# Side-chain changes in a minibinder directed at histone acetyltransferase HPA2

Target, HPA2 from Pseudomonadota: MNDAPEHDGTPDNLPDIEFQSPGRFSVHNPDSELPAPPTWEPAPFQLGAHSQLERFSDPETARAHALALMQQAARSLSLYSPDLEPWLYNYASIQDACTRLLLRHPQNRLRILVRDSSRAIKEGHRLLNLSRRLSSNCHIRLLNPDYPNPEQAFLLADQSGLLLRTEPAIPAGHTHYNDPGRVRQLQAQFDQAWDTSLSDPDLRSFLL

Starting binder, 67 residues: GEAEAEQEAKDKSELEWYRSTEKELREDLEGAEDEEDREAVAKILKELRANMRKFLARVRRRRRRSQ

In silico complex, binder last:
Amino acid sequence: MNDAPEHDGTPDNLPDIEFQSPGRFSVHNPDSELPAPPTWEPAPFQLGAHSQLERFSDPETARAHALALMQQAARSLSLYSPDLEPWLYNYASIQDACTRLLLRHPQNRLRILVRDSSRAIKEGHRLLNLSRRLSSNCHIRLLNPDYPNPEQAFLLADQSGLLLRTEPAIPAGHTHYNDPGRVRQLQAQFDQAWDTSLSDPDLRSFLL
Amino acid sequence: GEAEAEQEAKDKSELEWYRSTEKELREDLEGAEDEEDREAVAKILKELRANMRKFLARVRRRRRRSQ
């Protein structure tokens, strides 16, 4: 007996859903029911200039802020994450933004600290692949459990921007595009964690 | 003077970075196991080579001006 796949109908959260209804609707493009790769625009705020705090509570908005920060960074990105957060960062647009940054100048850097590398290694992750391909400019290390590294997640862009989620299990958080004081504080925390980080044998094996 | 020597050292270091990075990407391209990985590496390598050409052109213009 053949199980008929049940379409939930509308995946209302997908971007770029086109709707045309000249007396017949919704069936204009039957192949559009297939899951498309996620596409989204970066959030429309300028790194180094936009002063208002931007709160978010949903994954799509978090991705838009992350992309905006990564596309606009000119020198450095620092990423502090429990497991590289595939729902937020494992996308071609994110990888492309990071790649362009790293290829702009030999001193540009993406540094990644993770609490756990095993998910990214097992499932694959575009930023892990990038760290292998551009290993002199993109580095990933394991947080040292012997140090009090707070359980939070954040991304720092240059000396100006941050995306912070104080509870990494949920997508909610906030973004500052121009808060150099807060960025300095988190950068100091990141740099201390970086300096005490561990060489992960599983990461080393993958990166060779 | 010293500004020129410092610029030449930066140019040398930047060229070494391009050469080393290109070599590693070429090896990754040769070792790629599937088409998606091959395309990702090829895209990076193409952008690196374009940036390298711009860098070398800038170095050549500087050398012509100092002759």

The target site comprised helical residues Asp96, Thr99, Arg100, Leu102, Leu103, Arg104, Leu130 and Arg133, and loop residues His105, Pro106, Leu134 and Asn137. The binder addressed it with two helices. All structures and binding effects here were computed and would need experimental confirmation.

Each trial changed binder residues in the incumbent, the best design up to that point. Contact partners are always target residues.

## p.Arg26Leu/p.Ile44Leu/p.Glu47Met

In helix 2, Ile44 packed against the target's Thr99, Arg133 and Leu134, and Glu47 against Leu103. Arg26, in helix 1, had no steady partner. The binder bearing these changes was predicted to underperform the incumbent.

Leu44 no longer reached Leu134, Met47 lay against Thr99 and Arg100, and binder Leu48 lost Leu103. Poorer coverage of the target's leucines may have been responsible.

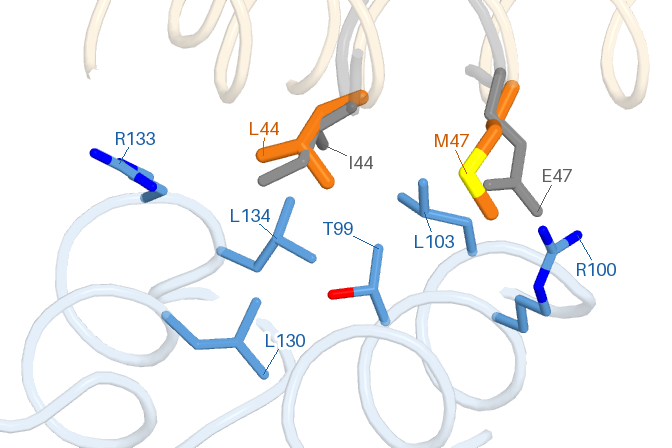
Close-up of p.Ile44Leu/p.Glu47Met, with old side chains gray, new ones orange and target residues, including Thr99, Leu103 and Leu134, blue. Throughout, dashed lines are the polar contacts of just the one model drawn; a bond that most other predictions lack is treated as absent in the text.

## p.Lys43Arg/p.Ile44Phe/p.Glu47Gln

Lys43, in helix 2, formed a salt bridge with target Asp96, while Ile44 and Glu47 packed as above. Carrying these changes, the binder was expected to attach less firmly.

Arg43 kept the bridge, but the binder shifted, with Phe44 against Gln95, Asp96 and Thr99, and Gln47 against Arg100. Binder Asp28 gained a bridge to Arg133. The bulky ring may have fitted poorly where isoleucine had sat.

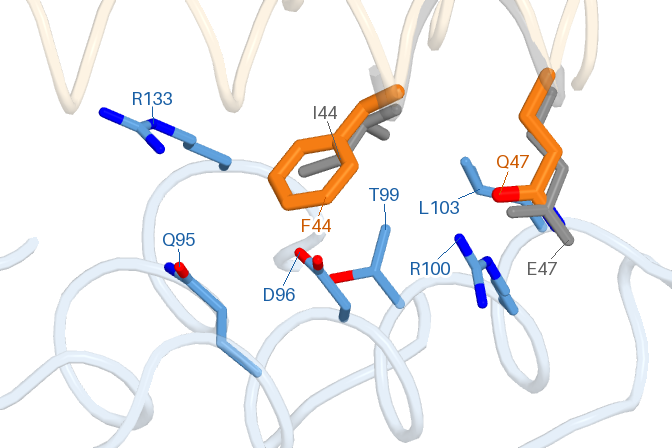
p.Ile44Phe/p.Glu47Gln near target Gln95, Asp96, Thr99 and Arg100, with the old binder superposed on the new pose.

## p.Ala42Arg/p.Lys46Arg/p.Asn51Ala

Of these helix 2 residues, only Asn51 had a steady contact, a hydrogen bond to the backbone of target Leu103. Given these changes, the binder was predicted to bind far better, and it became the incumbent.

Ala51 packed against Leu103, whose backbone now hydrogen-bonded to binder Tyr18. Binder Trp17 gained His105, Asp28 bridged to Arg133, and Glu47 left Leu103. Neither new arginine found a steady partner. A small nonpolar residue at 51 plausibly let the helices settle better, although it was not tested alone.

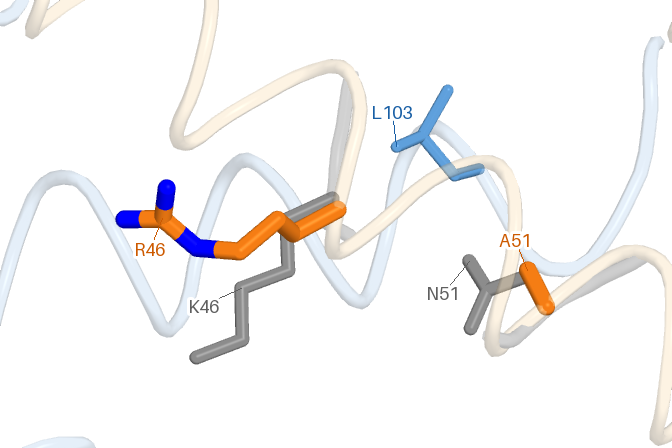
p.Asn51Ala/p.Lys46Arg with target Leu103, the old binder superposed on the new pose.

## p.Val41Gln/p.Glu47Ala

In helix 2, Val41 packed against target Arg133, while Glu47 now lay against Thr99 and Arg100 and formed a salt bridge with the latter. The binder bearing these changes greatly underperformed the incumbent in the prediction.

No reliable binding pose emerged. A polar residue at 41 and a truncated one at 47 may each have removed useful packing.

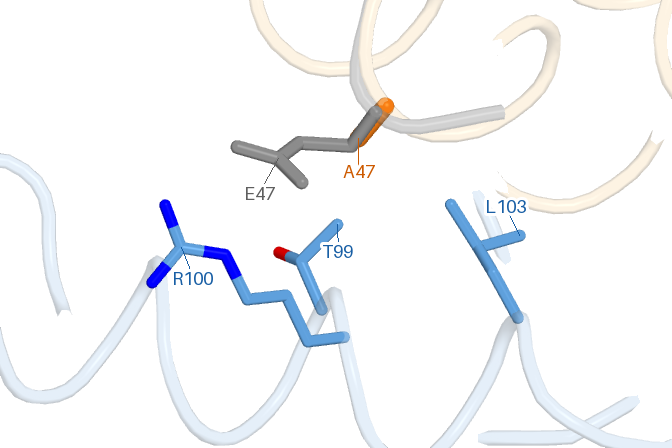
p.Glu47Ala near target Thr99, Arg100 and Leu103, with the variant superposed on the earlier pose.

## p.Glu27Arg/p.Glu36Asn/p.Lys54Ala

Glu27 in helix 1 and Glu36 and Lys54 in helix 2 had no steady target contacts. Carrying these changes, the binder was expected to attach far less firmly.

It could not be placed with confidence, a result that the contacts did not explain.

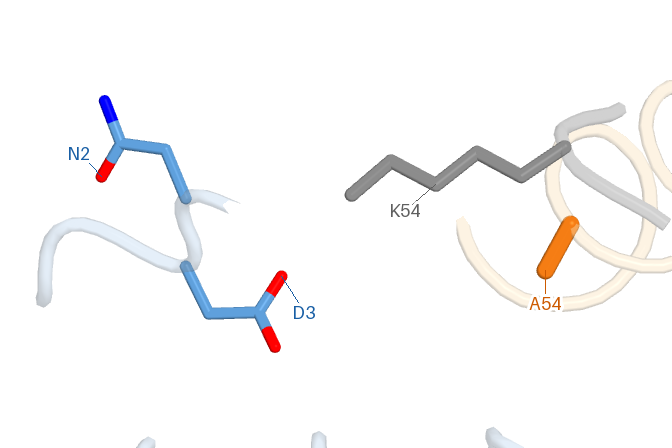
p.Lys54Ala with target Asn2 and Asp3, the variant superposed on the earlier pose.

## p.Thr21Leu/p.Ile44Leu

Thr21, in helix 1, only grazed target Leu134, whereas Ile44 packed against Thr99, Arg133 and Leu134. Given these changes, the binder was predicted to bind better, and it replaced the incumbent.

Leu21 packed against Leu134, and Leu44 retained only Arg133. The larger, nonpolar residue at 21 may have taken over coverage of Leu134, compensation that was absent when p.Ile44Leu appeared in the first trial.

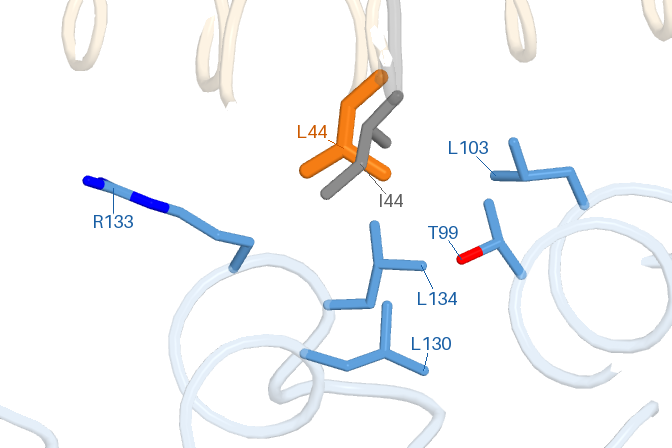
p.Ile44Leu near target Thr99, Arg133 and Leu134.

## p.Leu21Val/p.Leu25Asp

In helix 1, Leu21 rested on target Leu134, and Leu25 lightly brushed Arg133. The binder bearing these changes was predicted to fall far short of the incumbent.

Val21 scarcely reached Leu134, and Asp25 formed no bridge to Arg133. Binder Asp28 and Glu47 lost their packing against Arg133 and Thr99, respectively. Valine was probably too short, and aspartate may have brought an unpaired charge.

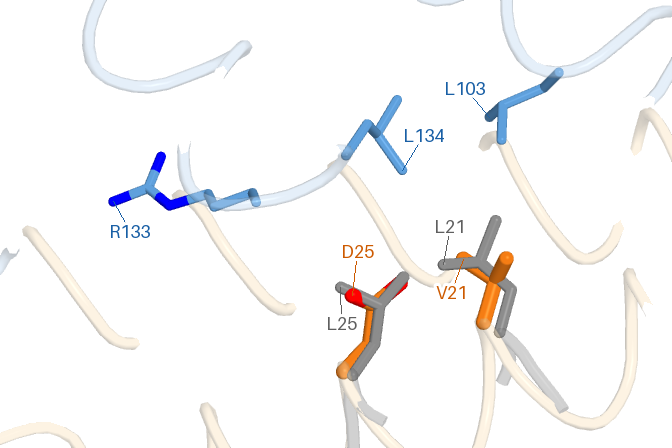
p.Leu21Val/p.Leu25Asp near target Leu103, Arg133 and Leu134.

## p.Tyr18Glu/p.Glu47Tyr/p.Ala51Gly

Tyr18, in helix 1, hydrogen-bonded to the target backbone at Leu103 and Arg104. Glu47 engaged Thr99 and Arg100, and Ala51 touched Leu103. Carrying these changes, the binder was expected to attach much less firmly.

No dependable pose was found. Glutamate lacks tyrosine's reach and hydroxyl donor, and glycine tends to destabilize helices, but the contributions could not be separated.

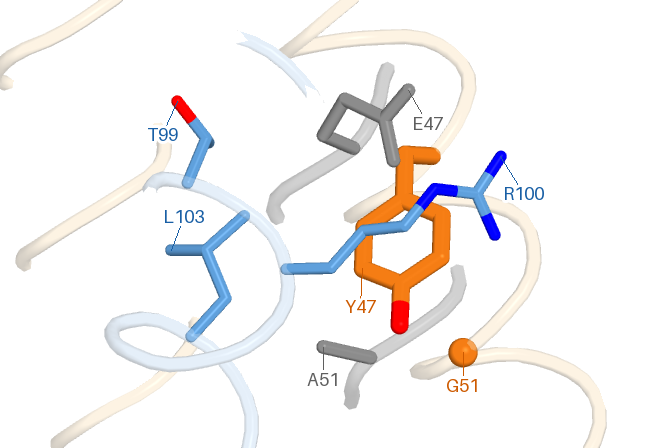
p.Glu47Tyr/p.Ala51Gly near target Thr99, Arg100 and Leu103.

## p.Asp28Ala/p.Leu44Tyr/p.Glu47Gly

Asp28, in helix 1, bridged to target Arg133, against which Leu44 also packed, and Glu47 bridged to Arg100. Given these changes, the binder was predicted to bind far worse.

Its placement was uncertain. Removing the acidic partners of both arginines, while adding bulk at 44 and a helical glycine, offered several plausible causes.

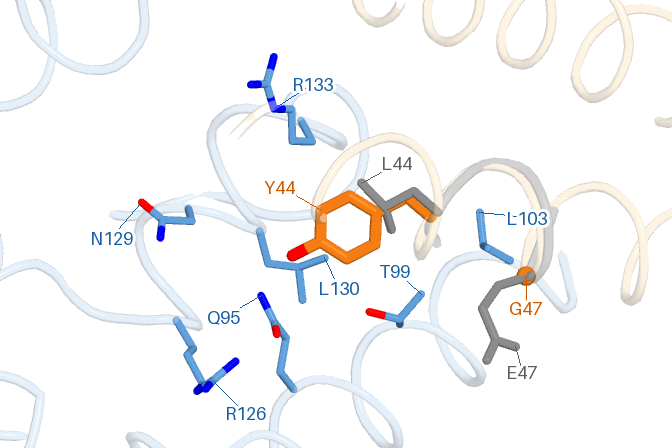
p.Leu44Tyr/p.Glu47Gly near target Thr99, Leu130 and Arg133, with the variant superposed on the earlier pose.

## p.Glu14Arg/p.Leu44Phe/p.Glu47Val

Glu14, in helix 1, lay against target Pro106, Leu44 against Arg133, and Glu47 against Thr99 and Arg100. The binder bearing these changes underperformed the incumbent by a wide computed margin.

Arg14 added a hydrogen bond to His105, Phe44 also reached Thr99 and Leu130, and Val47 reached Leu103. However, the binder shifted, Leu21 lost Leu134, and the bridges to Asp96 and Arg100 disappeared. As in the second trial, phenylalanine at 44 may have displaced the helices.

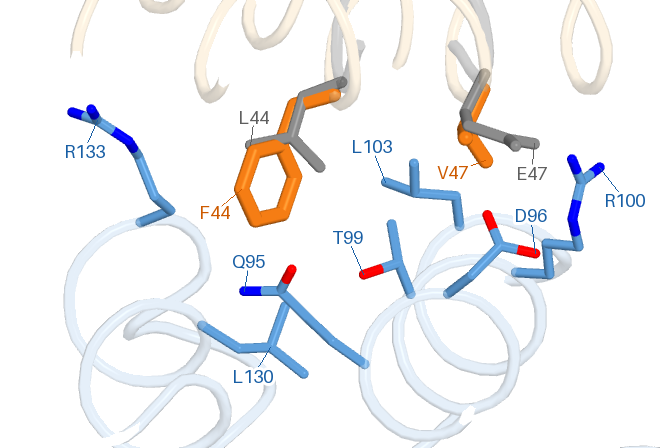
p.Leu44Phe/p.Glu47Val near target Thr99, Leu103, Leu130 and Arg133, with the old binder superposed on the new pose.

## p.Glu47Met/p.Lys54Arg

Glu47 packed against target Thr99 and paired with Arg100, whereas Lys54 had no steady partner. Carrying these changes, the binder was expected to attach with about equal firmness, and the incumbent was retained.

Met47 lay against Asp96 and Thr99, and Arg54 remained unengaged. Packing by the long, flexible methionine may have offset the lost salt bridge.

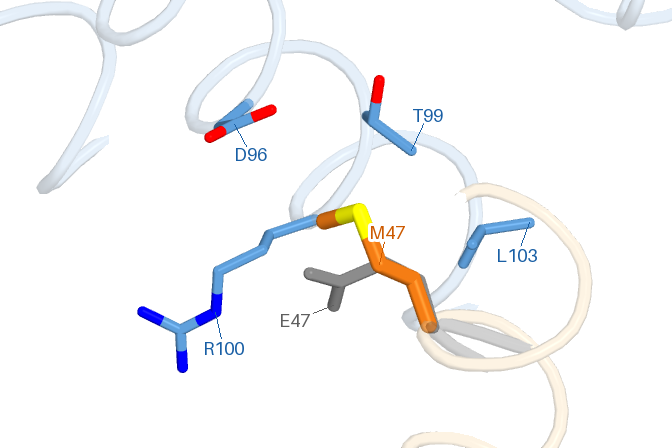
p.Glu47Met near target Asp96, Thr99 and Arg100, with the old binder superposed on the new pose.

## p.Leu21Ile/p.Glu36Lys/p.Ala51Met

Leu21 and Ala51 rested on target Leu134 and Leu103, respectively, and Glu36 had no steady contact. Given these changes, the binder was predicted to bind worse.

Ile21 only skimmed Leu103 and Leu134, and Lys36 grazed target Glu33. Met51 packed against Leu103 and Arg100, while binder Glu47 lost its packing on Arg100. Isoleucine, β-branched like threonine and valine, may have reached Leu134 poorly, and methionine may have crowded Glu47.

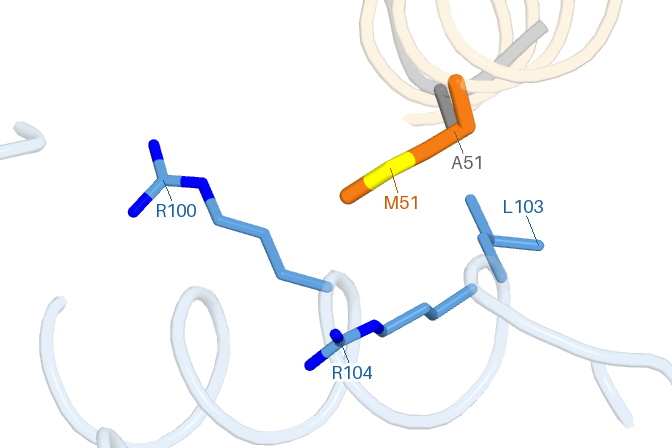
p.Ala51Met near target Arg100, Leu103 and Arg104.

## p.Glu14Ser/p.Glu47Met

Glu14 touched target Pro106, and Glu47 engaged Thr99 and Arg100. The binder bearing these changes was predicted to perform much like the incumbent, which was kept.

Ser14 still touched Pro106, Met47 lay along Asp96, Thr99 and Arg100, and binder Asp28 lost its packing on Arg133. Neither glutamate's charge appeared essential.

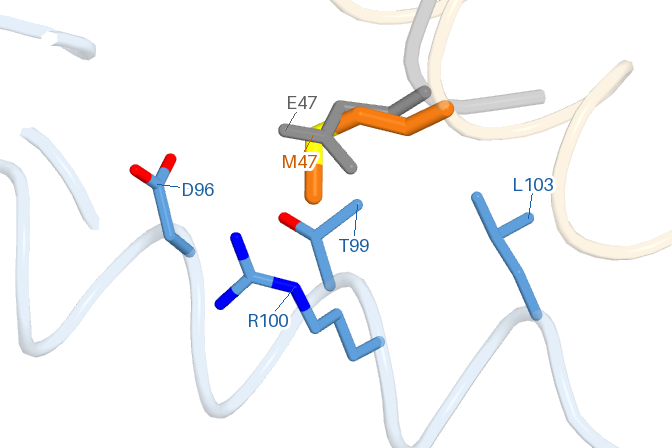
p.Glu47Met near target Asp96, Thr99 and Arg100.

## p.Asp28Asn/p.Glu47Val

Asp28 and Glu47 formed salt bridges with target Arg133 and Arg100, respectively. Carrying these changes, the binder was expected to attach far less firmly.

No convincing pose resulted. Asparagine preserves aspartate's size but not its charge, suggesting that the Arg133 bridge mattered, although the short, branched Val47 could also have been responsible.

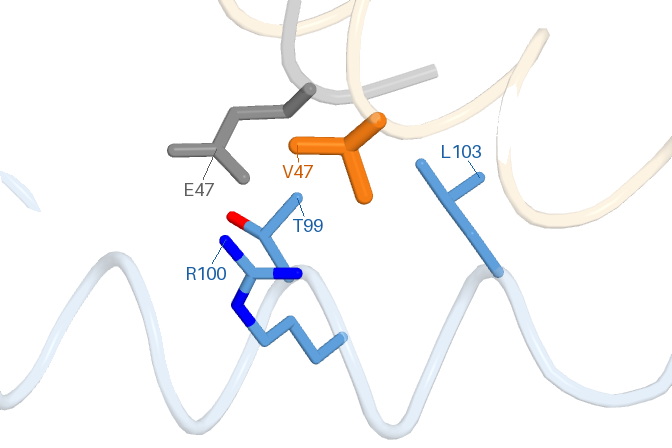
p.Glu47Val near target Thr99, Arg100 and Leu103.

## p.Glu14Asp/p.Asp28Met

Glu14 lay against target Pro106, and Asp28 paired with Arg133. Given these changes, the binder was predicted to bind much worse.

It again lacked a reliable pose. Since position 14 had accepted serine, loss of the charge at 28 was the likelier cause.

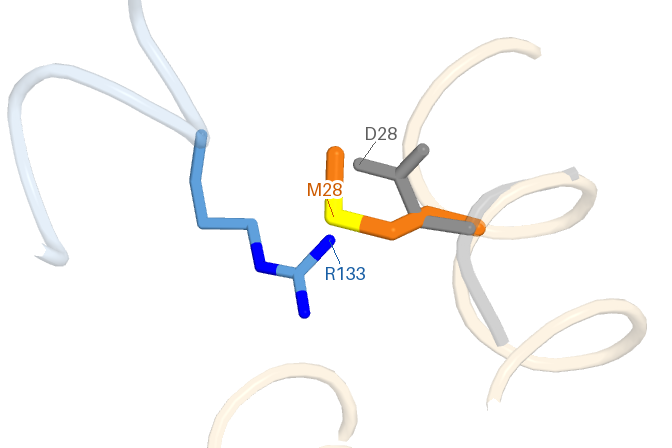
p.Asp28Met near target Arg133, with the variant superposed on the earlier pose.

## p.Trp17Ile/p.Asp37Glu

Trp17, in helix 1, spanned target Leu103, His105 and Pro106, while Asp37, in helix 2, had only marginal contact with Arg133. The binder bearing these changes was predicted to underperform the incumbent severely.

No trustworthy placement was obtained. Isoleucine probably could not cover the surface occupied by the broad indole ring, although an effect of Glu37 was not excluded.

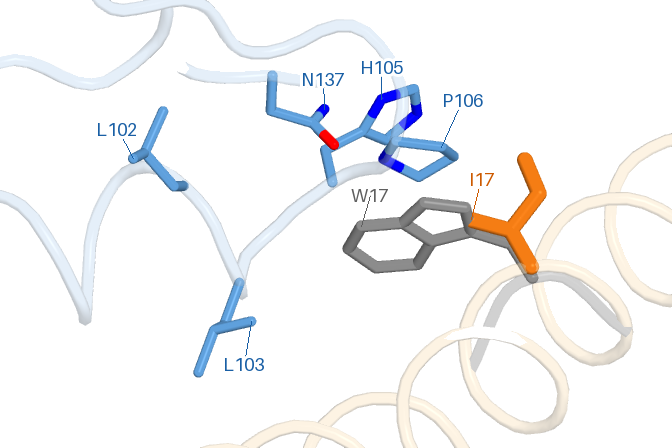
p.Trp17Ile near target Leu103, His105 and Pro106, with the variant superposed on the earlier pose.

## Final design and target preferences

The best design carried p.Thr21Leu/p.Ala42Arg/p.Ile44Leu/p.Lys46Arg/p.Asn51Ala. It was predicted to bind far better than the starting binder, with a confidently modelled interface.

Final sequence: GEAEAEQEAKDKSELEWYRSLEKELREDLEGAEDEEDREAVRKLLRELRAAMRKFLARVRRRRRRSQ

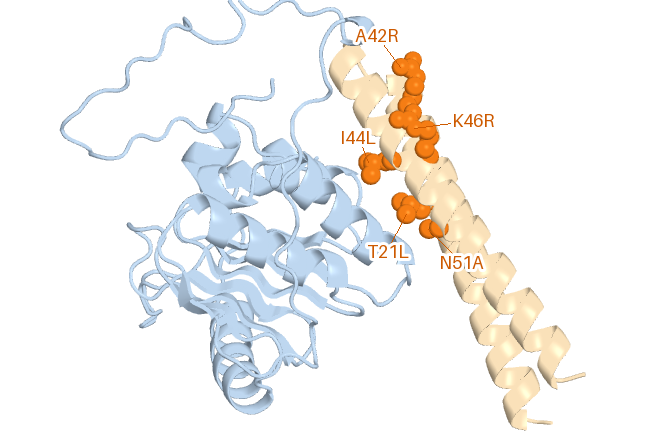
The final complex, with the target pale blue, the binder pale orange and side chains differing from the start as orange spheres.

Because changes were made in groups, preferences at single positions remained inferences. The predictions favored close coverage of the target's leucines: binder Trp17, Leu48 and a small Ala51 on Leu103, and Leu21 on Leu134. Trp17 also covered the His105–Pro106 loop, and Tyr18 hydrogen-bonded to the adjacent backbone.

Around this patch, they favored an acidic residue at binder position 28 and an aliphatic one at 44, both against target Arg133, with Lys43 opposite Asp96. Position 47 accepted a long glutamate or methionine beside Thr99 and Arg100, and position 14 tolerated serine.

The predictions disfavored designs that lost the charge at 28 or the rings at 17 and 18, or that carried β-branched residues at 21, aromatics at 44 or short side chains at 47.